# Mutating a minibinder against vitelline membrane outer layer protein 1-like

The target is vitelline membrane outer layer protein 1-like.

Target sequence: MDLSIGTALFLIFSSYLLDAKTRNYTIELSVPNGGPWGEWGPIEFCRKGYAKGFILKVDQWERFQIFKDDTSLNGIRLICTDGSEIQSAVGPWGKWTKTETCPEGSLISFSLRVQKERGIFLDDTSANNIRFSCEHGAVLTGHSTDWGTFGPWSAVCPQGAICGIRTKMEPQTEKGDNTALNDVKFYCCN

Starting minibinder sequence: GVEDLSDEEMAEYYRLQEEIAELQAEYQQLAEEKEKTGDPALTKQIYQVMLQMREAASKLLALLQ

The two are predicted to dock like this:
Amino acid sequence: MDLSIGTALFLIFSSYLLDAKTRNYTIELSVPNGGPWGEWGPIEFCRKGYAKGFILKVDQWERFQIFKDDTSLNGIRLICTDGSEIQSAVGPWGKWTKTETCPEGSLISFSLRVQKERGIFLDDTSANNIRFSCEHGAVLTGHSTDWGTFGPWSAVCPQGAICGIRTKMEPQTEKGDNTALNDVKFYCCN
Amino acid sequence: GVEDLSDEEMAEYYRLQEEIAELQAEYQQLAEEKEKTGDPALTKQIYQVMLQMREAASKLLALLQ
Repeated sequence: MDLSIGTALFLIFSSYLLDAKTRNYTIELSVPNGGPWGEWGPIEFCRKGYAKGFILKVDQWERFQIFKDDTSLNGIRLICTDGSEIQSAVGPWGKWTKTETCPEGSLISFSLRVQKERGIFLDDTSANNIRFSCEHGAVLTGHSTDWGTFGPWSAVCPQGAICGIRTKMEPQTEKGDNTALNDVKFYCCN
Repeated sequence: GVEDLSDEEMAEYYRLQEEIAELQAEYQQLAEEKEKTGDPALTKQIYQVMLQMREAASKLLALLQ
């Protein structure tokens, strides 16, 4: 029995586990420039409605921040139209910043800003900011540093708006205390 | 699913994907121009491109149901 059969069975079981979500969604939004490291946290949904805004948890290295080049995301929180707030995996470092809210409507697409030069290899990445498009064309940019480059925008929600989130967090290492959000997915509901 | 599409539906699927890719490129260009210039008129253009993208994406989703 080859590894292809085992891989197929694993994907089928993984799909069933994802189908045990608390809310149905129509499409998953992703971007190509997220980093490879870390583990995906749980998918979390607004109980009703959509995300109208967001808050970032931002880790600024306080010790030698003369150049402000050490900022990384440690979390993303969505503000739902039903008044609730949701988040997926969140790291222990940094502080929650100001809320950003669509002037009207809800969030329907995102773009991730990634710093690419963190290690020996140029493809070692960490996210340090995010921006969203609102239903009526406004763009909300997170309050964070200028390091990295915003990547391409994700697909737009075909109907409704963003209603769910899942983050990929690099865990704290045994030798260090650096954690980083490396990737994120959003979910569109009808 | 994609495997269930007729030849005509498959052609429409690829046409919609190409349309969405072109609109996403236009959107990226407008967003970069707005970042550089701060021109508020670009918000309206971005909104119009987003409306076209949402329409195309909705048609694509409908083909797959």

All structures and binding outcomes described here are computed predictions, and none has been measured in an experiment.

1. The first design carries Y47S in the binder's second helix, where the tyrosine rests against target H136. Making this mutation in the starting design leaves its predicted grip on the target about the same, and it is not kept. The serine still touches H136, which suggests that the large aromatic ring adds little here.

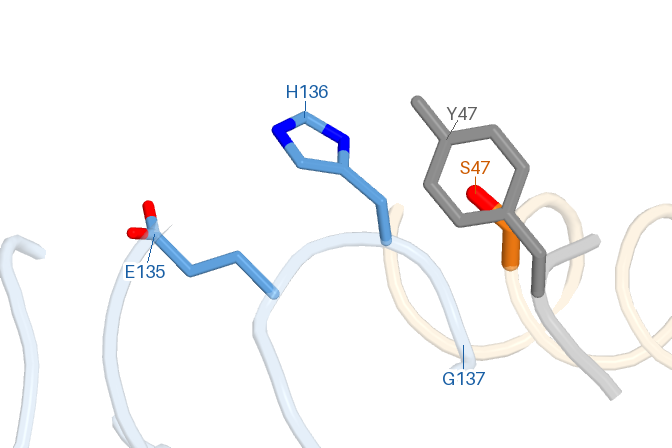
Y47S near target E135, H136 and G137, with the old side chain in gray, the new one in orange and target residues in blue. Only one of the repeated predictions is pictured each time, with dashes for its possible hydrogen bonds; some don't hold up in repeat predictions, and the text doesn't count them.

2. R54A shortens an arginine in the second helix that lies against target I108 and V156 and hydrogen-bonds to the backbone of C157 and G160. The predicted verdict on binding is much worse than for the starting design, so R54 stays. The variant cannot be placed reliably on the target, leaving its contacts unknown. Arginine offers both a long hydrocarbon stem for nonpolar neighbors and a tip that donates hydrogen bonds, and alanine probably replaces neither.

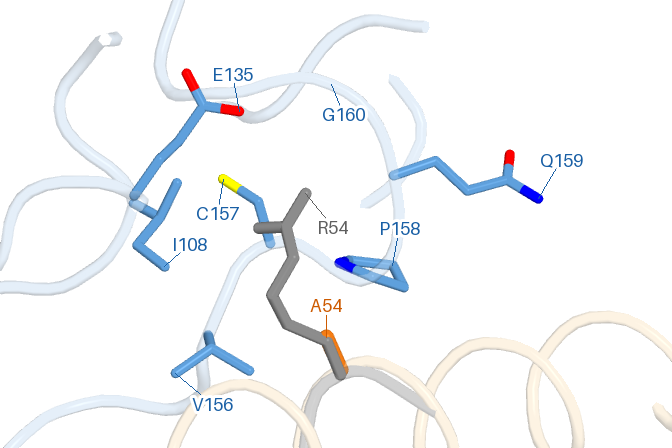
R54A laid onto the earlier design's pose, with target I108, E135 and V156 through G160.

3. S58T adds a methyl group to a second-helix serine that hydrogen-bonds to target Q159. The mutation pushes predicted binding below that of the starting design and is dropped. No dependable bound arrangement emerges to explain why. Threonine retains a hydroxyl, so the trouble may be its branched shape, which takes more room and suits a helix poorly.

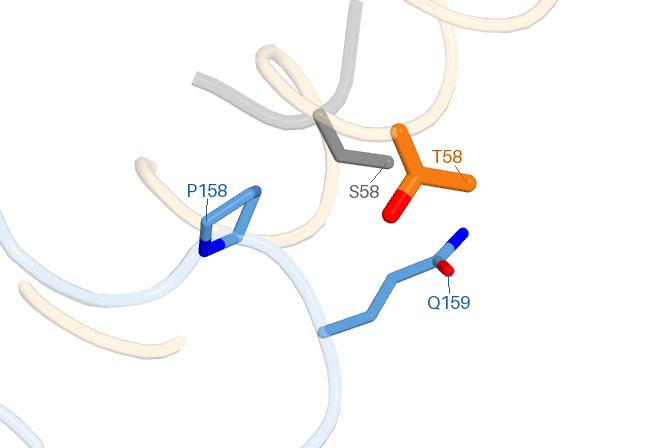
S58T beside target P158 and Q159.

4. A31F puts an aromatic ring in the first helix, where alanine touches target W153. Against the target, this makes for a better predicted binder, which becomes the best design so far. F31 keeps the contact with W153 and also reaches target V139, although binder T43 loses its contact with target G137. The ring likely covers nonpolar surface that alanine leaves exposed.

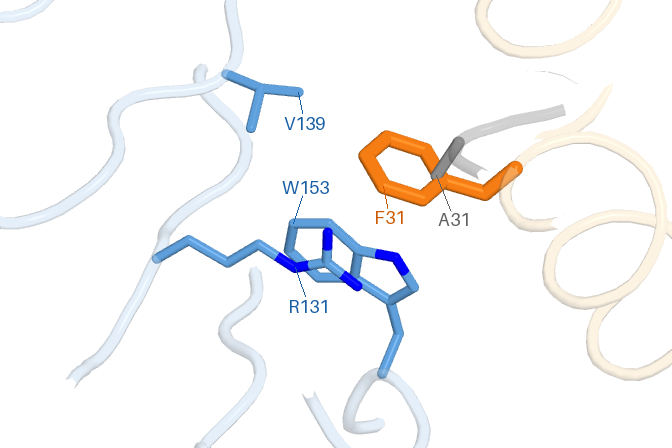
A31F with target R131, V139 and W153.

5. With F31 in place, S58V swaps the serine that bonds to target Q159 for a nonpolar residue. Introducing it is expected to lower binding, so S58 is retained. Valine sits against target P158 and Q159 but has no hydroxyl for the hydrogen bond. Elsewhere, binder R54 loses contact with target I108, and binder L61 with target T26. The new packing apparently fails to repay these losses.

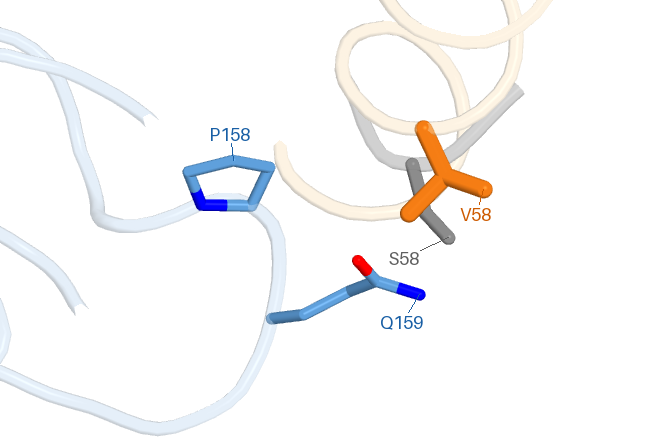
S58V beside target P158 and Q159.

6. Q28N shortens a first-helix glutamine that touches target P152 and W153 and hydrogen-bonds to the W153 backbone. In the prediction, this helps binding greatly, and the design with F31 and N28 becomes the best so far. Asparagine keeps the backbone bond and the P152 contact but no longer packs against W153. The contacts alone do not explain so large a gain. One possibility is that the shorter side chain gives up less freedom of movement to make the same bond.

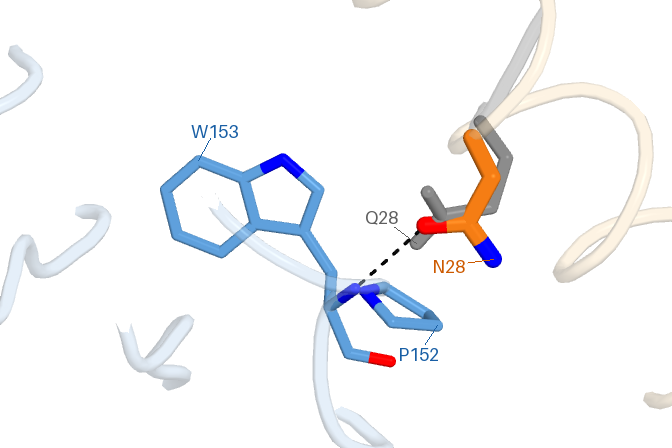
Q28N next to target P152 and W153.

7. L60A trims a second-helix leucine that has no consistent contact with the target. Grafting it onto the best design so far leaves the modelled grip essentially unchanged, and the leucine stays. Alanine makes no lasting contact either, so this position seems to contribute little to the interface.

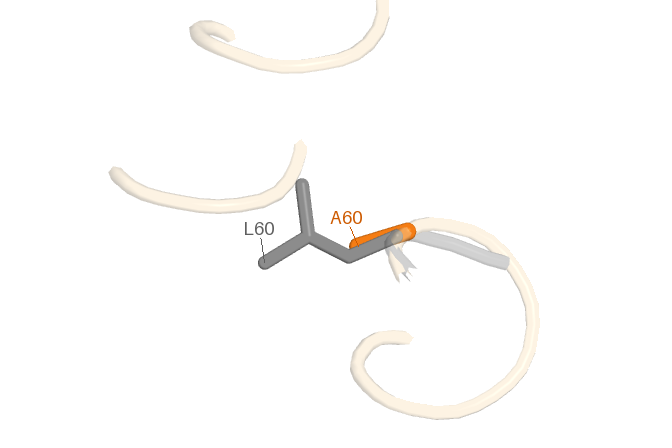
L60A, with no target residue near enough to be drawn.

8. R54W replaces the arginine that, in the best design so far, leans on target I108 and V156 and hydrogen-bonds to the G160 backbone. The computed verdict is that binding worsens sharply, and the mutation is discarded. As with alanine, the variant's position on the target is uncertain. Since a small residue and a bulky one both fare badly, size alone is unlikely to be the requirement. Arginine's flexible reach and polar tip probably matter.

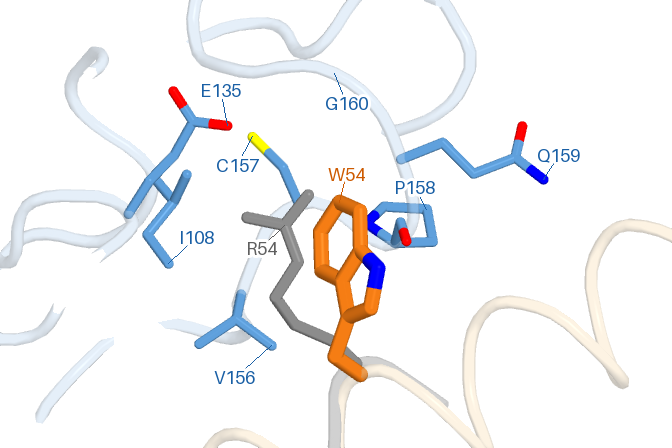
R54W laid onto the earlier design's pose, with target I108, E135 and V156 through G160.

9. S58V is now made in the design carrying both F31 and N28, where the serine still hydrogen-bonds to target Q159. It again pushes predicted binding downward and is left out. Valine contacts target P158 and Q159 without the bond, and this time no other contacts are lost. That points to a local cause. Taken with the threonine result, branching may be a problem in addition to the missing hydroxyl.

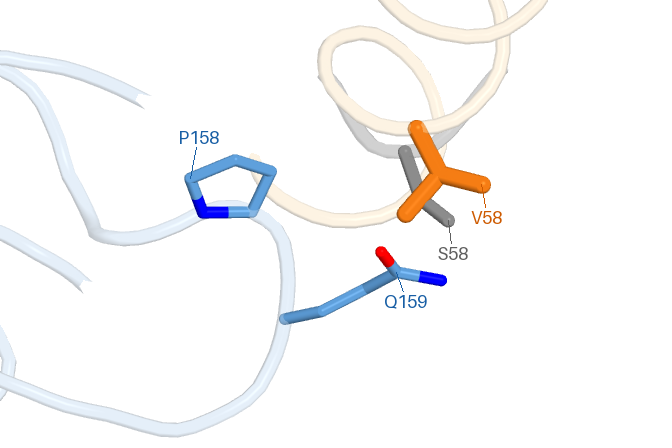
S58V with target P158 and Q159 alongside.

10. Q24Y replaces a first-helix glutamine that hydrogen-bonds to the target backbone at W153 and S154. This makes for a worse predicted binder, so Q24 remains. Tyrosine bonds to the W153 backbone and packs against that residue, but the bond to S154 is gone. A glutamine amide can donate and accept hydrogen bonds through separate atoms, which likely suits this stretch of backbone better than a ring with a hydroxyl.

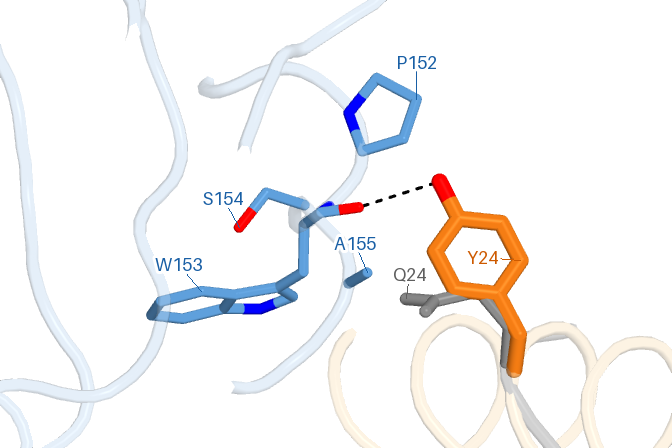
Q24Y along target P152, W153, S154 and A155.

11. E18A removes a negative charge from the first helix, at a glutamate with no stable partner on the target. Introducing it is predicted to leave binding about where it is, and it is not carried forward. The alanine does not engage the target either, consistent with a position outside the binding surface.

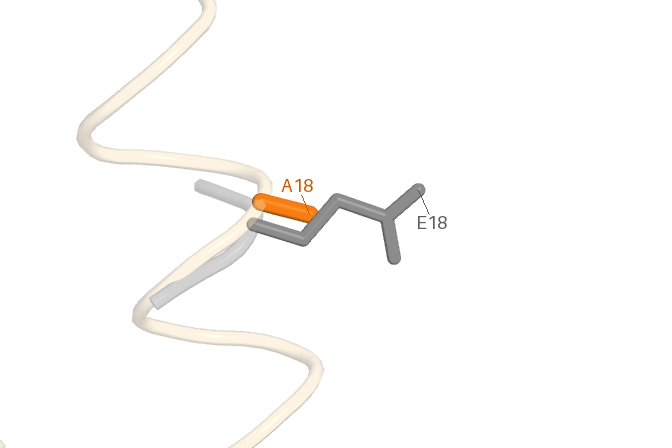
E18A, with no target residue close enough to show.

12. N28L exchanges the asparagine that touches target P152 and bonds to the W153 backbone for a nonpolar residue of similar size. In the prediction, this hurts binding severely, so N28 stays. The modelled complex is too uncertain to read contacts from. A leucine side chain cannot form hydrogen bonds, so a likely cause is loss of the backbone bond that both glutamine and asparagine provide.

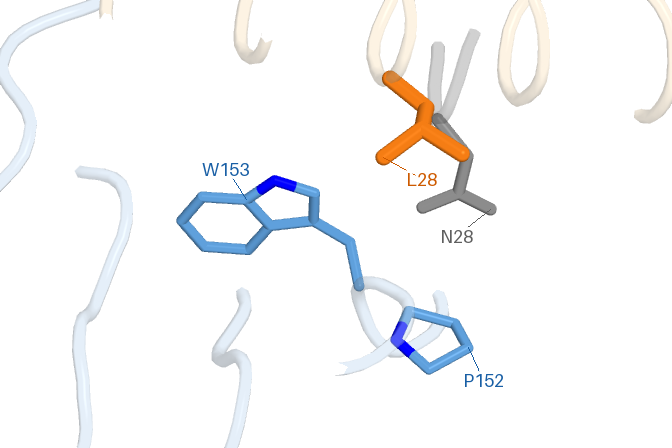
N28L next to target P152 and W153.

13. L61A cuts back a leucine near the end of the second helix that rests on target T26 and P158. Grafting it onto the best design so far loosens the predicted grip, and L61 is kept. Alanine has no persistent contact with the target, probably because it is too short to reach. The same substitution is neutral at neighboring position 60: adjacent residues in a helix point about 100 degrees apart and can have very different roles.

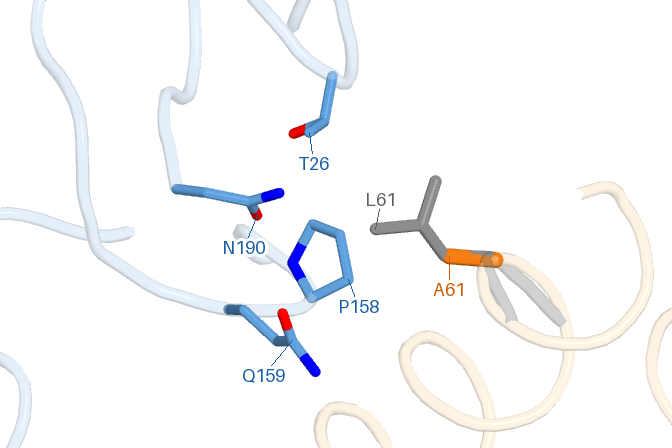
L61A with target T26, P158, Q159 and N190.

14. F31V puts a smaller, branched side chain in place of the ring that spans target V139 and W153. The predicted verdict is a large loss of binding, so F31 remains. Valine touches V139 but not W153. Binder Q24 also loses its bonds to the backbone of target W153 and S154, and binder N28 loses contact with target P152. Meanwhile, binder T43 gains contact with target G137, and binder Y47 and M50 with target E135. This pattern suggests that the binder shifts toward the target's E135 loop at the expense of its first-helix contacts.

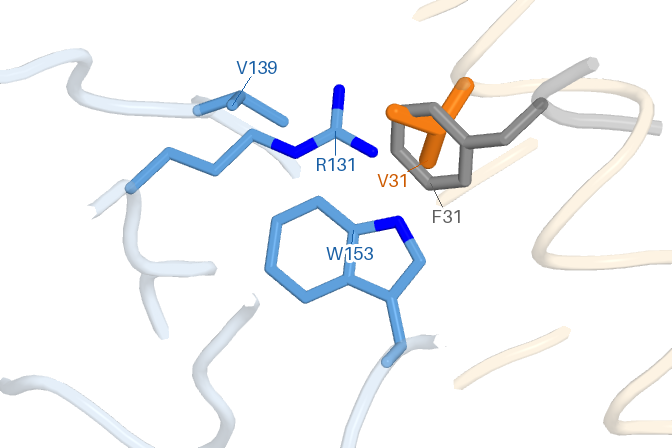
F31V with target R131, V139 and W153.

15. E35D shortens a first-helix glutamate that forms a salt bridge with target R131. The mutation pushes predicted binding upward and is kept alongside F31 and N28. Aspartate makes the same salt bridge, so no new contact accounts for the gain. With one fewer rotatable bond, it may hold its charge more steadily against the arginine.

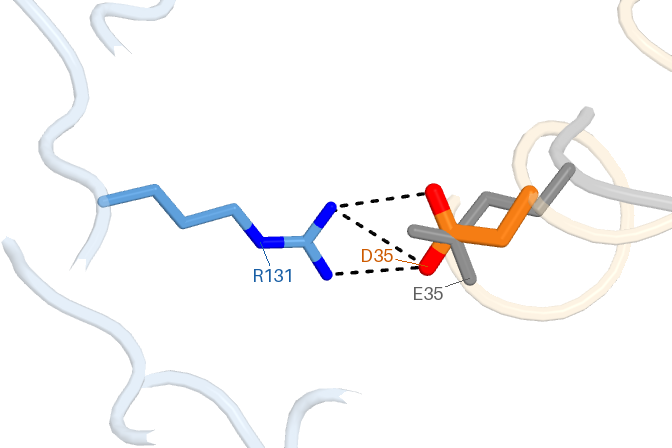
E35D beside target R131.

The best design overall combines A31F, Q28N and E35D. It is predicted to bind far better than the starting design, and its interface is modelled with confidence.

Final sequence: GVEDLSDEEMAEYYRLQEEIAELQAEYNQLFEEKDKTGDPALTKQIYQVMLQMREAASKLLALLQ

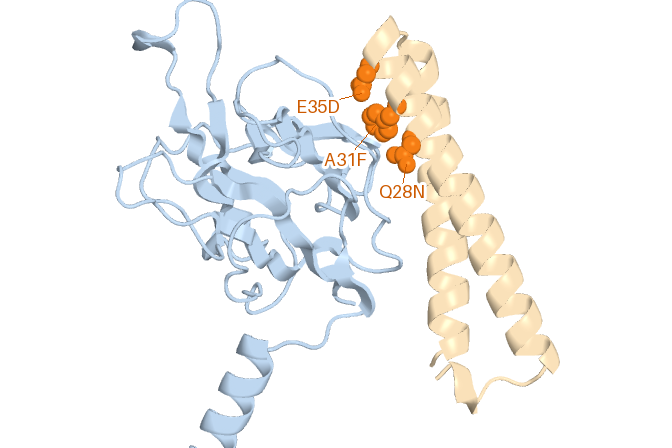
The final complex, with the target in pale blue, the binder in pale orange and the side chains changed by A31F, Q28N and E35D as orange spheres.

On the binder's first helix, the predictions favor a mix of amides and aromatic rings around target W153. Q24 and N28 hydrogen-bond to the target backbone there, and F31 covers target V139 and W153. Binder Y27 also touches W153 and bonds to target S133, though no mutation tests its importance. An acidic residue at position 35 pairs with target R131. At both 28 and 35, the shorter side chain with the same functional group is preferred.

On the second helix, the predictions favor arginine at 54 to lie along target I108 and V156 and reach the G160 backbone, a small serine at 58 to bond with target Q159, and leucine at 61 to cover target T26 and P158. Binder positions 18, 47 and 60 tolerate the smaller residues tried, without benefit. To preserve predicted binding, avoid trading the hydrogen-bonding side chains at 24, 28 and 54 for nonpolar or aromatic ones, placing a branched residue at 58, or shrinking F31 or L61.